# Reading a minibinder interface on RimI

The chemical problem at this site is to cover greasy and polar surface with one small fold. The target, the bacterial ribosomal protein S18 acetylase RimI, presents nonpolar helical side chains alongside exposed backbone and several acidic residues. A binder has to bury the nonpolar groups while giving the polar ones partners to replace the water they lose.

Target sequence: MIIRRAENKDIPRVLELLSQVLEIHAAIRPDIFVSGTTKYTMEDLQEIFADDQRPVYVAVDENDSPIGYAFCQIKKQPFTTTMIPFTSMFIDDLCVDENARGQKIGKSLFEFVSGEARRLGCYELTLNVWEGNDSAEKFYRAMGFKNKETQMEYIL

Starting 88-residue minibinder: VSFDLSADEIADYLRKLPPREASAWLRRYLAAYDADEDPSPADSKKLFRLLIKLLRGYNADPNAKKDPDARALYREYINAASERFGVN

Every structure and outcome here comes from a model's prediction, and none from an experiment.

The binder docks mainly through its third and fourth helices and the loop that follows them. Each trial edits the best design so far, called the incumbent, and is compared with it. Edits always refer to binder residues.

## Helix 4 and the start of helix 3

Trial 1. When I78->L is introduced into the starting design, predicted binding is weakened. Binder I78, in helix 4, packs against target I28, whereas the leucine variant cannot be placed on the target reliably. Leucine is just as large and similarly greasy, but it branches one carbon farther from the backbone, so shape probably matters here.

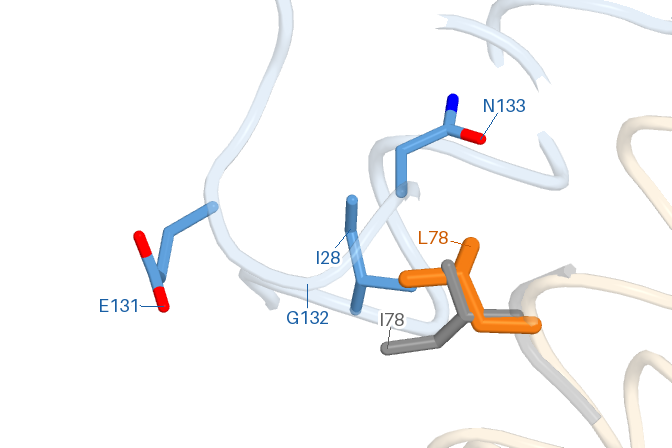
I78->L near target I28, E131, G132 and N133, with the old side chain gray, the new one orange and target residues blue. In every panel, a dashed line is a polar contact in that particular model; the text goes by what most predictions agree on, which may be fewer bonds.

Trial 2. For the S44->D variant, the predicted strength of binding is about the same. Binder S44, in helix 3, rests against target E98. Aspartate keeps that contact, reaches target N99 and forms a salt bridge with target R101. The benefit may be offset by placing a negative charge beside E98. The serine stays.

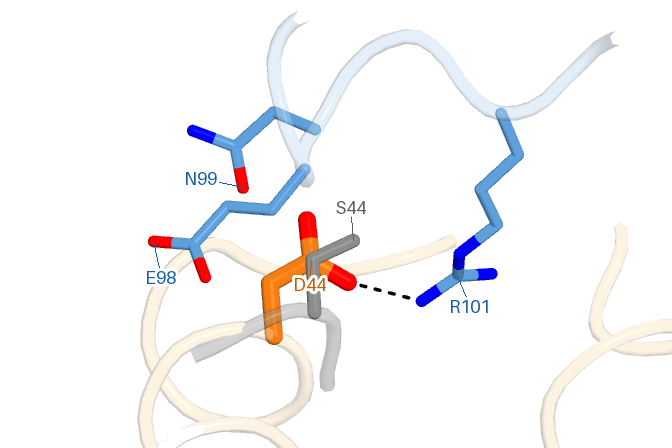
S44->D with target E98, N99 and R101.

Trial 3. On the matter of R75->H, predicted binding suffers. From helix 4, binder R75 forms salt bridges with target E131 and D134 and lies against target G132. Histidine, shorter and mostly neutral, only grazes G132. Binder N79 also loses its hydrogen bonds to G132 and D134. The acidic patch seems to call for both reach and positive charge.

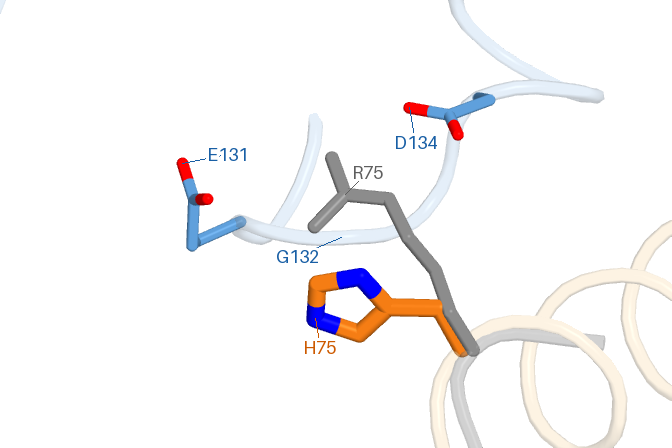
R75->H with target E131, G132 and D134.

Trial 4. Evaluated next is I78->N, and this binder is predicted to bind much more weakly than the incumbent. No dependable pose emerges. Asparagine puts a polar amide where isoleucine meets target I28, and a hydrocarbon neighbour cannot repay the cost of stripping water from that amide.

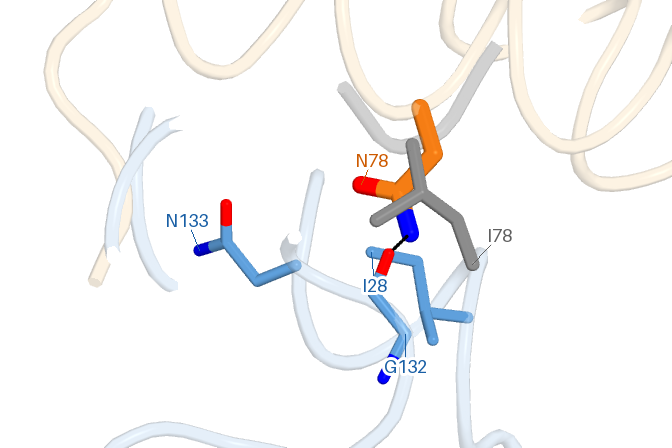
I78->N with target I28, G132 and N133.

Trial 5. The binder with I78->T is a far weaker predicted hit than the incumbent. Its placement is again uncertain. Threonine branches where isoleucine does, but it is smaller and carries a hydroxyl. Branching alone therefore seems insufficient against target I28, and nonpolar bulk is probably needed too.

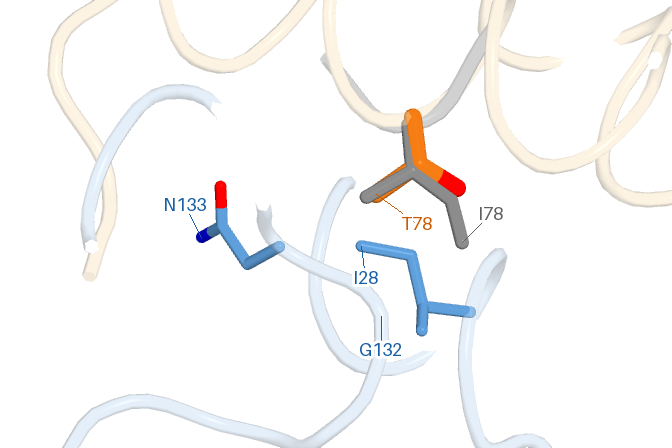
I78->T with target I28, G132 and N133.

Trial 6. On this prediction, Y74->R would make binding stronger. Binder Y74, in helix 4, hydrogen-bonds to the backbone of target I28, and arginine does the same. A flexible, charged donor may suit backbone oxygen near a helix end, though the contacts at this position do not explain the gain. Elsewhere, binder R84 meets target E98 and binder E83 hydrogen-bonds to target S135, but that E83 bond also appears with S44->D and R75->H, neither of which helps. The R74 design becomes the incumbent.

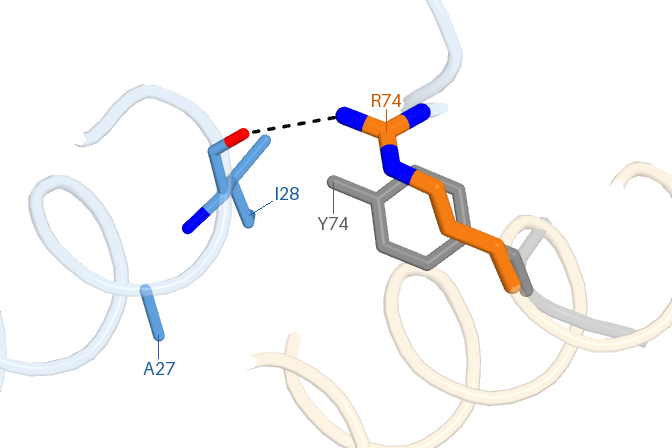
Y74->R with target A27 and I28.

## The terminal loop and the docking helices

Trial 7. When I78->K and V87->F enter the incumbent together, predicted binding is greatly weakened. In the incumbent, binder I78 packs against target I28 and N133. Binder V87, in the terminal loop, touches target V21 and I24, and its backbone hydrogen-bonds to N133. The variant has no trustworthy pose. A charge against I28 is suspect given the earlier results, but this trial cannot separate the two edits.

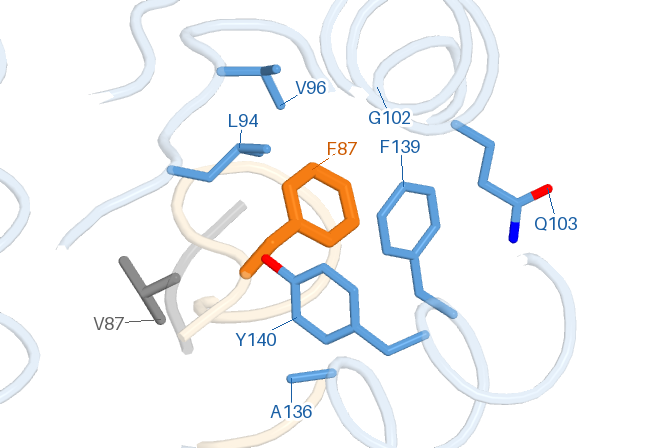
V87->F with target L94, V96, G102, Q103, A136, F139 and Y140.

Trial 8. For the R75->T variant, predicted binding strength shrinks sharply. In this incumbent, binder R75 lies against target G132 and forms a salt bridge with target D134. With threonine, the model finds no convincing arrangement. Like histidine, it presumably lacks the length and charge to serve this patch.

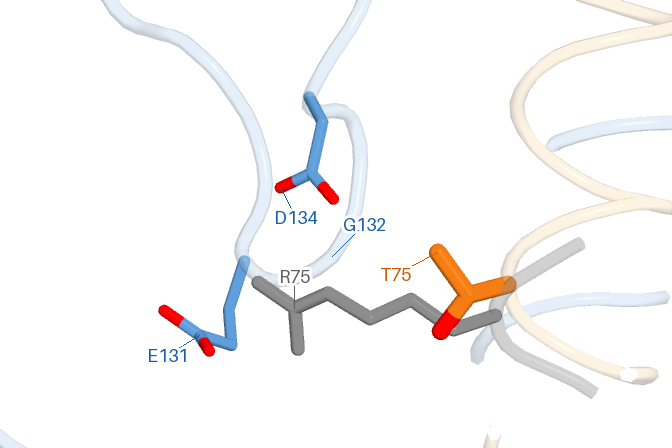
R75->T with target E131, G132 and D134.

Trial 9. With N79->L and G86->L together, predicted binding suffers badly. Binder N79, in helix 4, hydrogen-bonds to the backbone of target G132, D134 and S135, and also to the D134 and S135 side chains. Binder G86, in the terminal loop, only brushes target L94, C95 and V96. The variant's pose is unresolved. Leucine at 79 cannot make the amide's bonds, while leucine at 86 adds bulk and restricts the backbone, so either could be responsible.

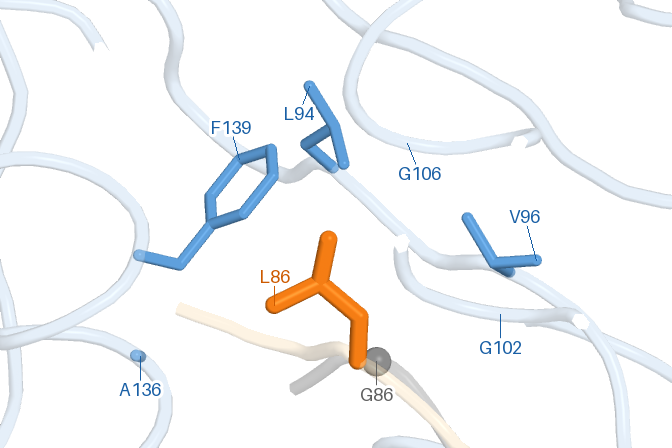
G86->L with target L94, V96, G102, G106, A136 and F139.

Trial 10. Evaluated as a pair, F48->Y and R74->I give a binder expected to bind far more weakly than the incumbent. Binder F48, in helix 3, packs against target Q20, E23 and I24, and binder R74 bonds to the backbone of target I28. No reliable complex is obtained. Tyrosine adds a hydroxyl to a packed ring and isoleucine removes a hydrogen-bond donor, but their separate costs are unknown.

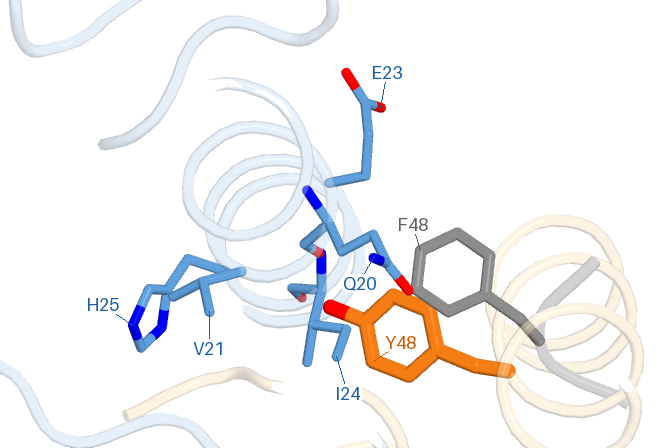
F48->Y laid onto the earlier design's pose, with target Q20, V21, E23, I24 and H25.

Trial 11. The binder with G86->L alone is a comparable predicted hit to the incumbent. Leucine packs against target L94, V96 and F139, and binder N88 gains hydrogen bonds to the backbone of target L94 and N128. In apparent exchange, binder N79 and E83 lose their bonds to target S135. The glycine stays. Since leucine is tolerated here, N79->L is the likely cause of the loss in trial 9.

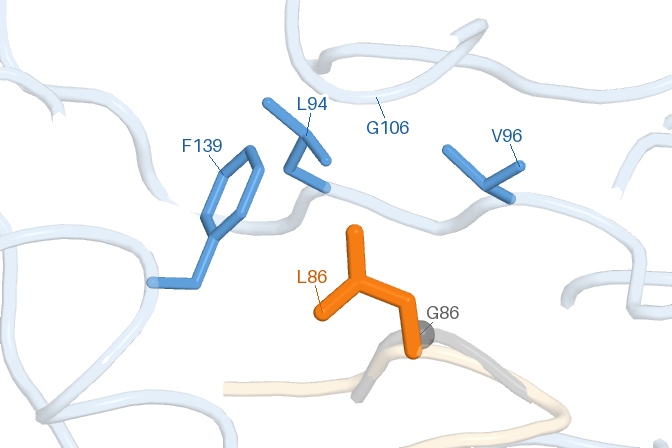
G86->L with target L94, V96, G106 and F139.

Trial 12. On this prediction, V87->F by itself would strengthen binding. Where valine touches target V21 and I24, phenylalanine spreads across target I24, H25 and I28 and keeps the backbone bond to target N133. Binder N88 gains the same backbone bonds as in trial 11, while a little packing is lost elsewhere. The larger ring plausibly fills this mostly nonpolar surface better. F87 joins the incumbent, and the result points to I78->K as the damaging edit in trial 7.

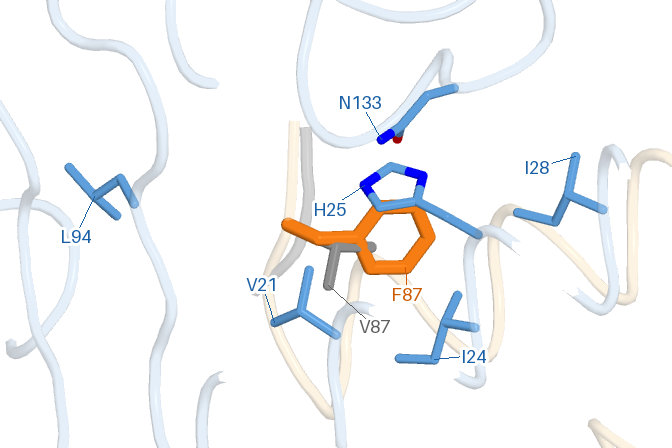
V87->F with target V21, I24, H25, I28, L94 and N133.

## Helix 3 and the edges of the interface

Trial 13. When N59->D is introduced into the incumbent, modelled binding is much weakened. Binder N59, in helix 3, hydrogen-bonds to the backbone of target A27 and packs against target P30. Aspartate keeps the packing but loses the bond, and binder F87 slips off target H25. The two side chains are almost the same shape, but only the amide can donate a hydrogen bond. The likely cost is a negative charge left facing a backbone carbonyl.

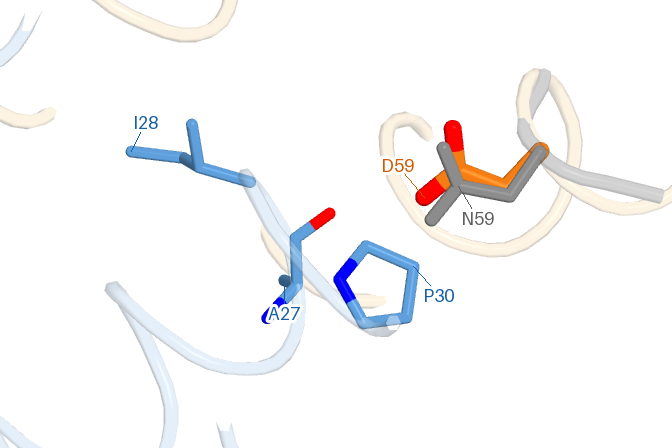
N59->D with target A27, I28 and P30.

Trial 14. For the variant with S44->R and K65->P, the predicted strength of binding grows. In the incumbent, binder S44 hydrogen-bonds to target N99. Arginine instead lies against target D97 and E98 and forms a salt bridge with D97. Binder position 65, in a loop, makes no lasting target contact as lysine or as proline.

Elsewhere, binder P39 meets target N99 and the backbone of binder G86 bonds to that of target V96. Target R101 loses both a salt bridge with binder D34 and the unfavorable closeness of binder R84. Arginine suits the acidic loop, and proline may stiffen the binder, but neither edit is tested alone. Both are carried forward.

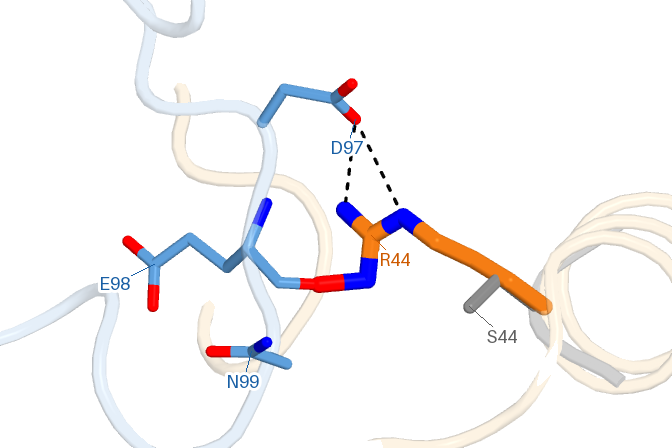
S44->R with target D97, E98 and N99.

Trial 15. As for I78->P, predicted binding suffers severely. Isoleucine packs against target I28 and N133, and the proline variant cannot be docked with any certainty. Proline offers less reach and lacks the backbone NH that a helix needs, so it probably distorts binder helix 4 as well.

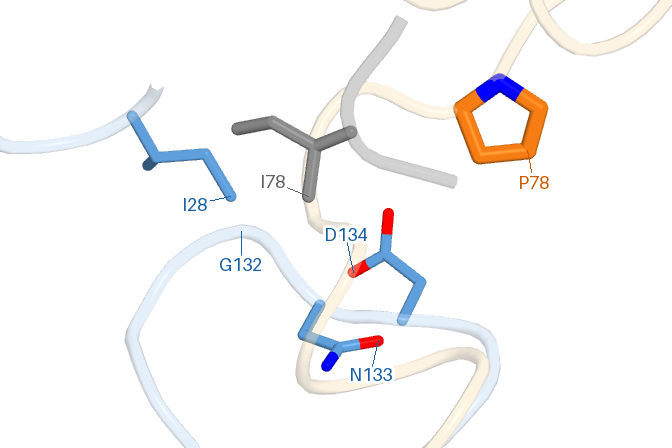
I78->P laid onto the earlier design's pose, with target I28, G132, N133 and D134.

Trial 16. Evaluated here is A60->E, and this binder is predicted to bind about as strongly as the incumbent. Binder position 60, in helix 3, has no persistent target contact before or after, so the new charge presumably sits in water. The alanine stays. Compare trial 13, where an acid just one residue away faces the target.

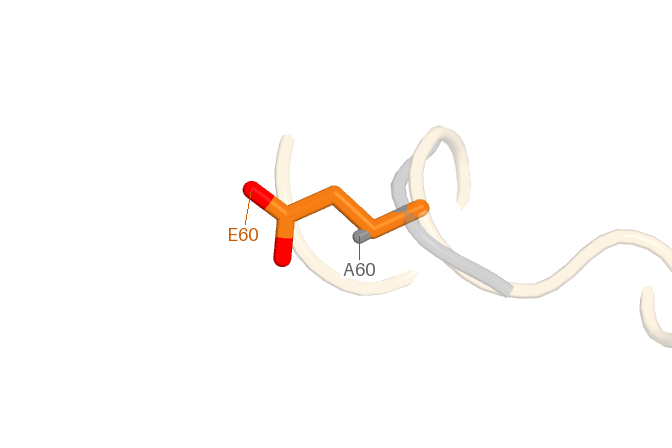
A60->E, with no target residue close enough to be drawn.

Trial 17. The binder with Y33->L and R84->L is a weaker predicted hit than the incumbent. Binder position 33, in helix 2, stays clear of the target, and position 84, in helix 4, only skims target E98 with either side chain. Yet binder R44 loses its salt bridge with target D97 and binder P39 leaves target N99, even as binder F85 gains packing on target V21 and C95. The effect looks indirect and cannot be assigned to either edit. Neither is kept.

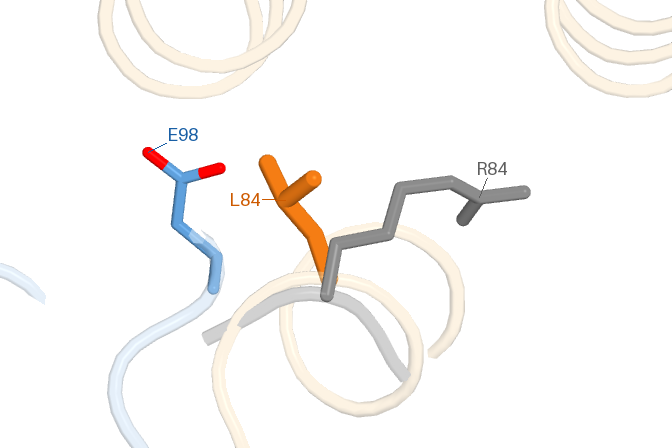
R84->L with target E98.

## What the site asks of a binder

The best design is that of trial 14. It carries S44->R, K65->P, Y74->R and V87->F, and it is predicted to bind far better than the start, with a confidently modelled interface.

Final sequence: VSFDLSADEIADYLRKLPPREASAWLRRYLAAYDADEDPSPADRKKLFRLLIKLLRGYNADPNAPKDPDARALRREYINAASERFGFN

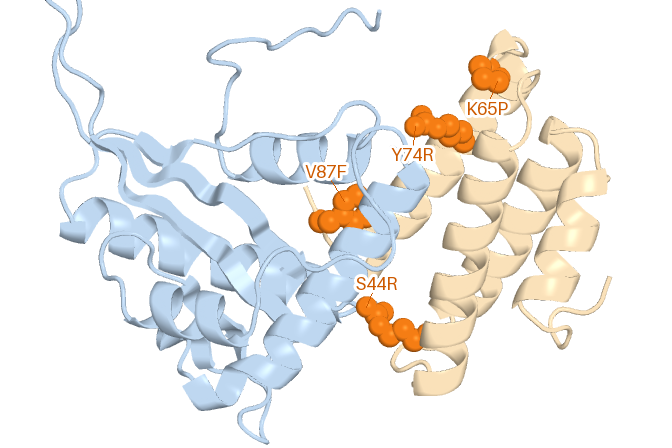
The whole final complex, with the target pale blue, the binder pale orange and the side chains that differ from the start as orange spheres.

The predictions favor a well-fitted nonpolar centre over target I24 and I28. Binder position 78 prefers isoleucine to every replacement tried, and position 87 prefers phenylalanine to valine. Binder F48, I52, L55 and F85 complete this surface, although none is tested alone.

Around that centre, they favor hydrogen-bond donors aimed at target backbone: binder N59 at A27, R74 at I28 and, by inference, N79 at G132, D134 and S135. They also favor long, positive side chains at the acidic patches. The evidence is clear for binder R75 against target E131 and D134, and more tentative for binder R44 against target D97.

They disfavor polar residues, proline and even leucine at binder position 78, short uncharged residues at 75, an acid at 59 and probably a hydrocarbon at 79. Glutamate at 60, aspartate at 44 and leucine at 86 are tolerated without predicted gain, and the last two show that new contacts alone need not make a better design.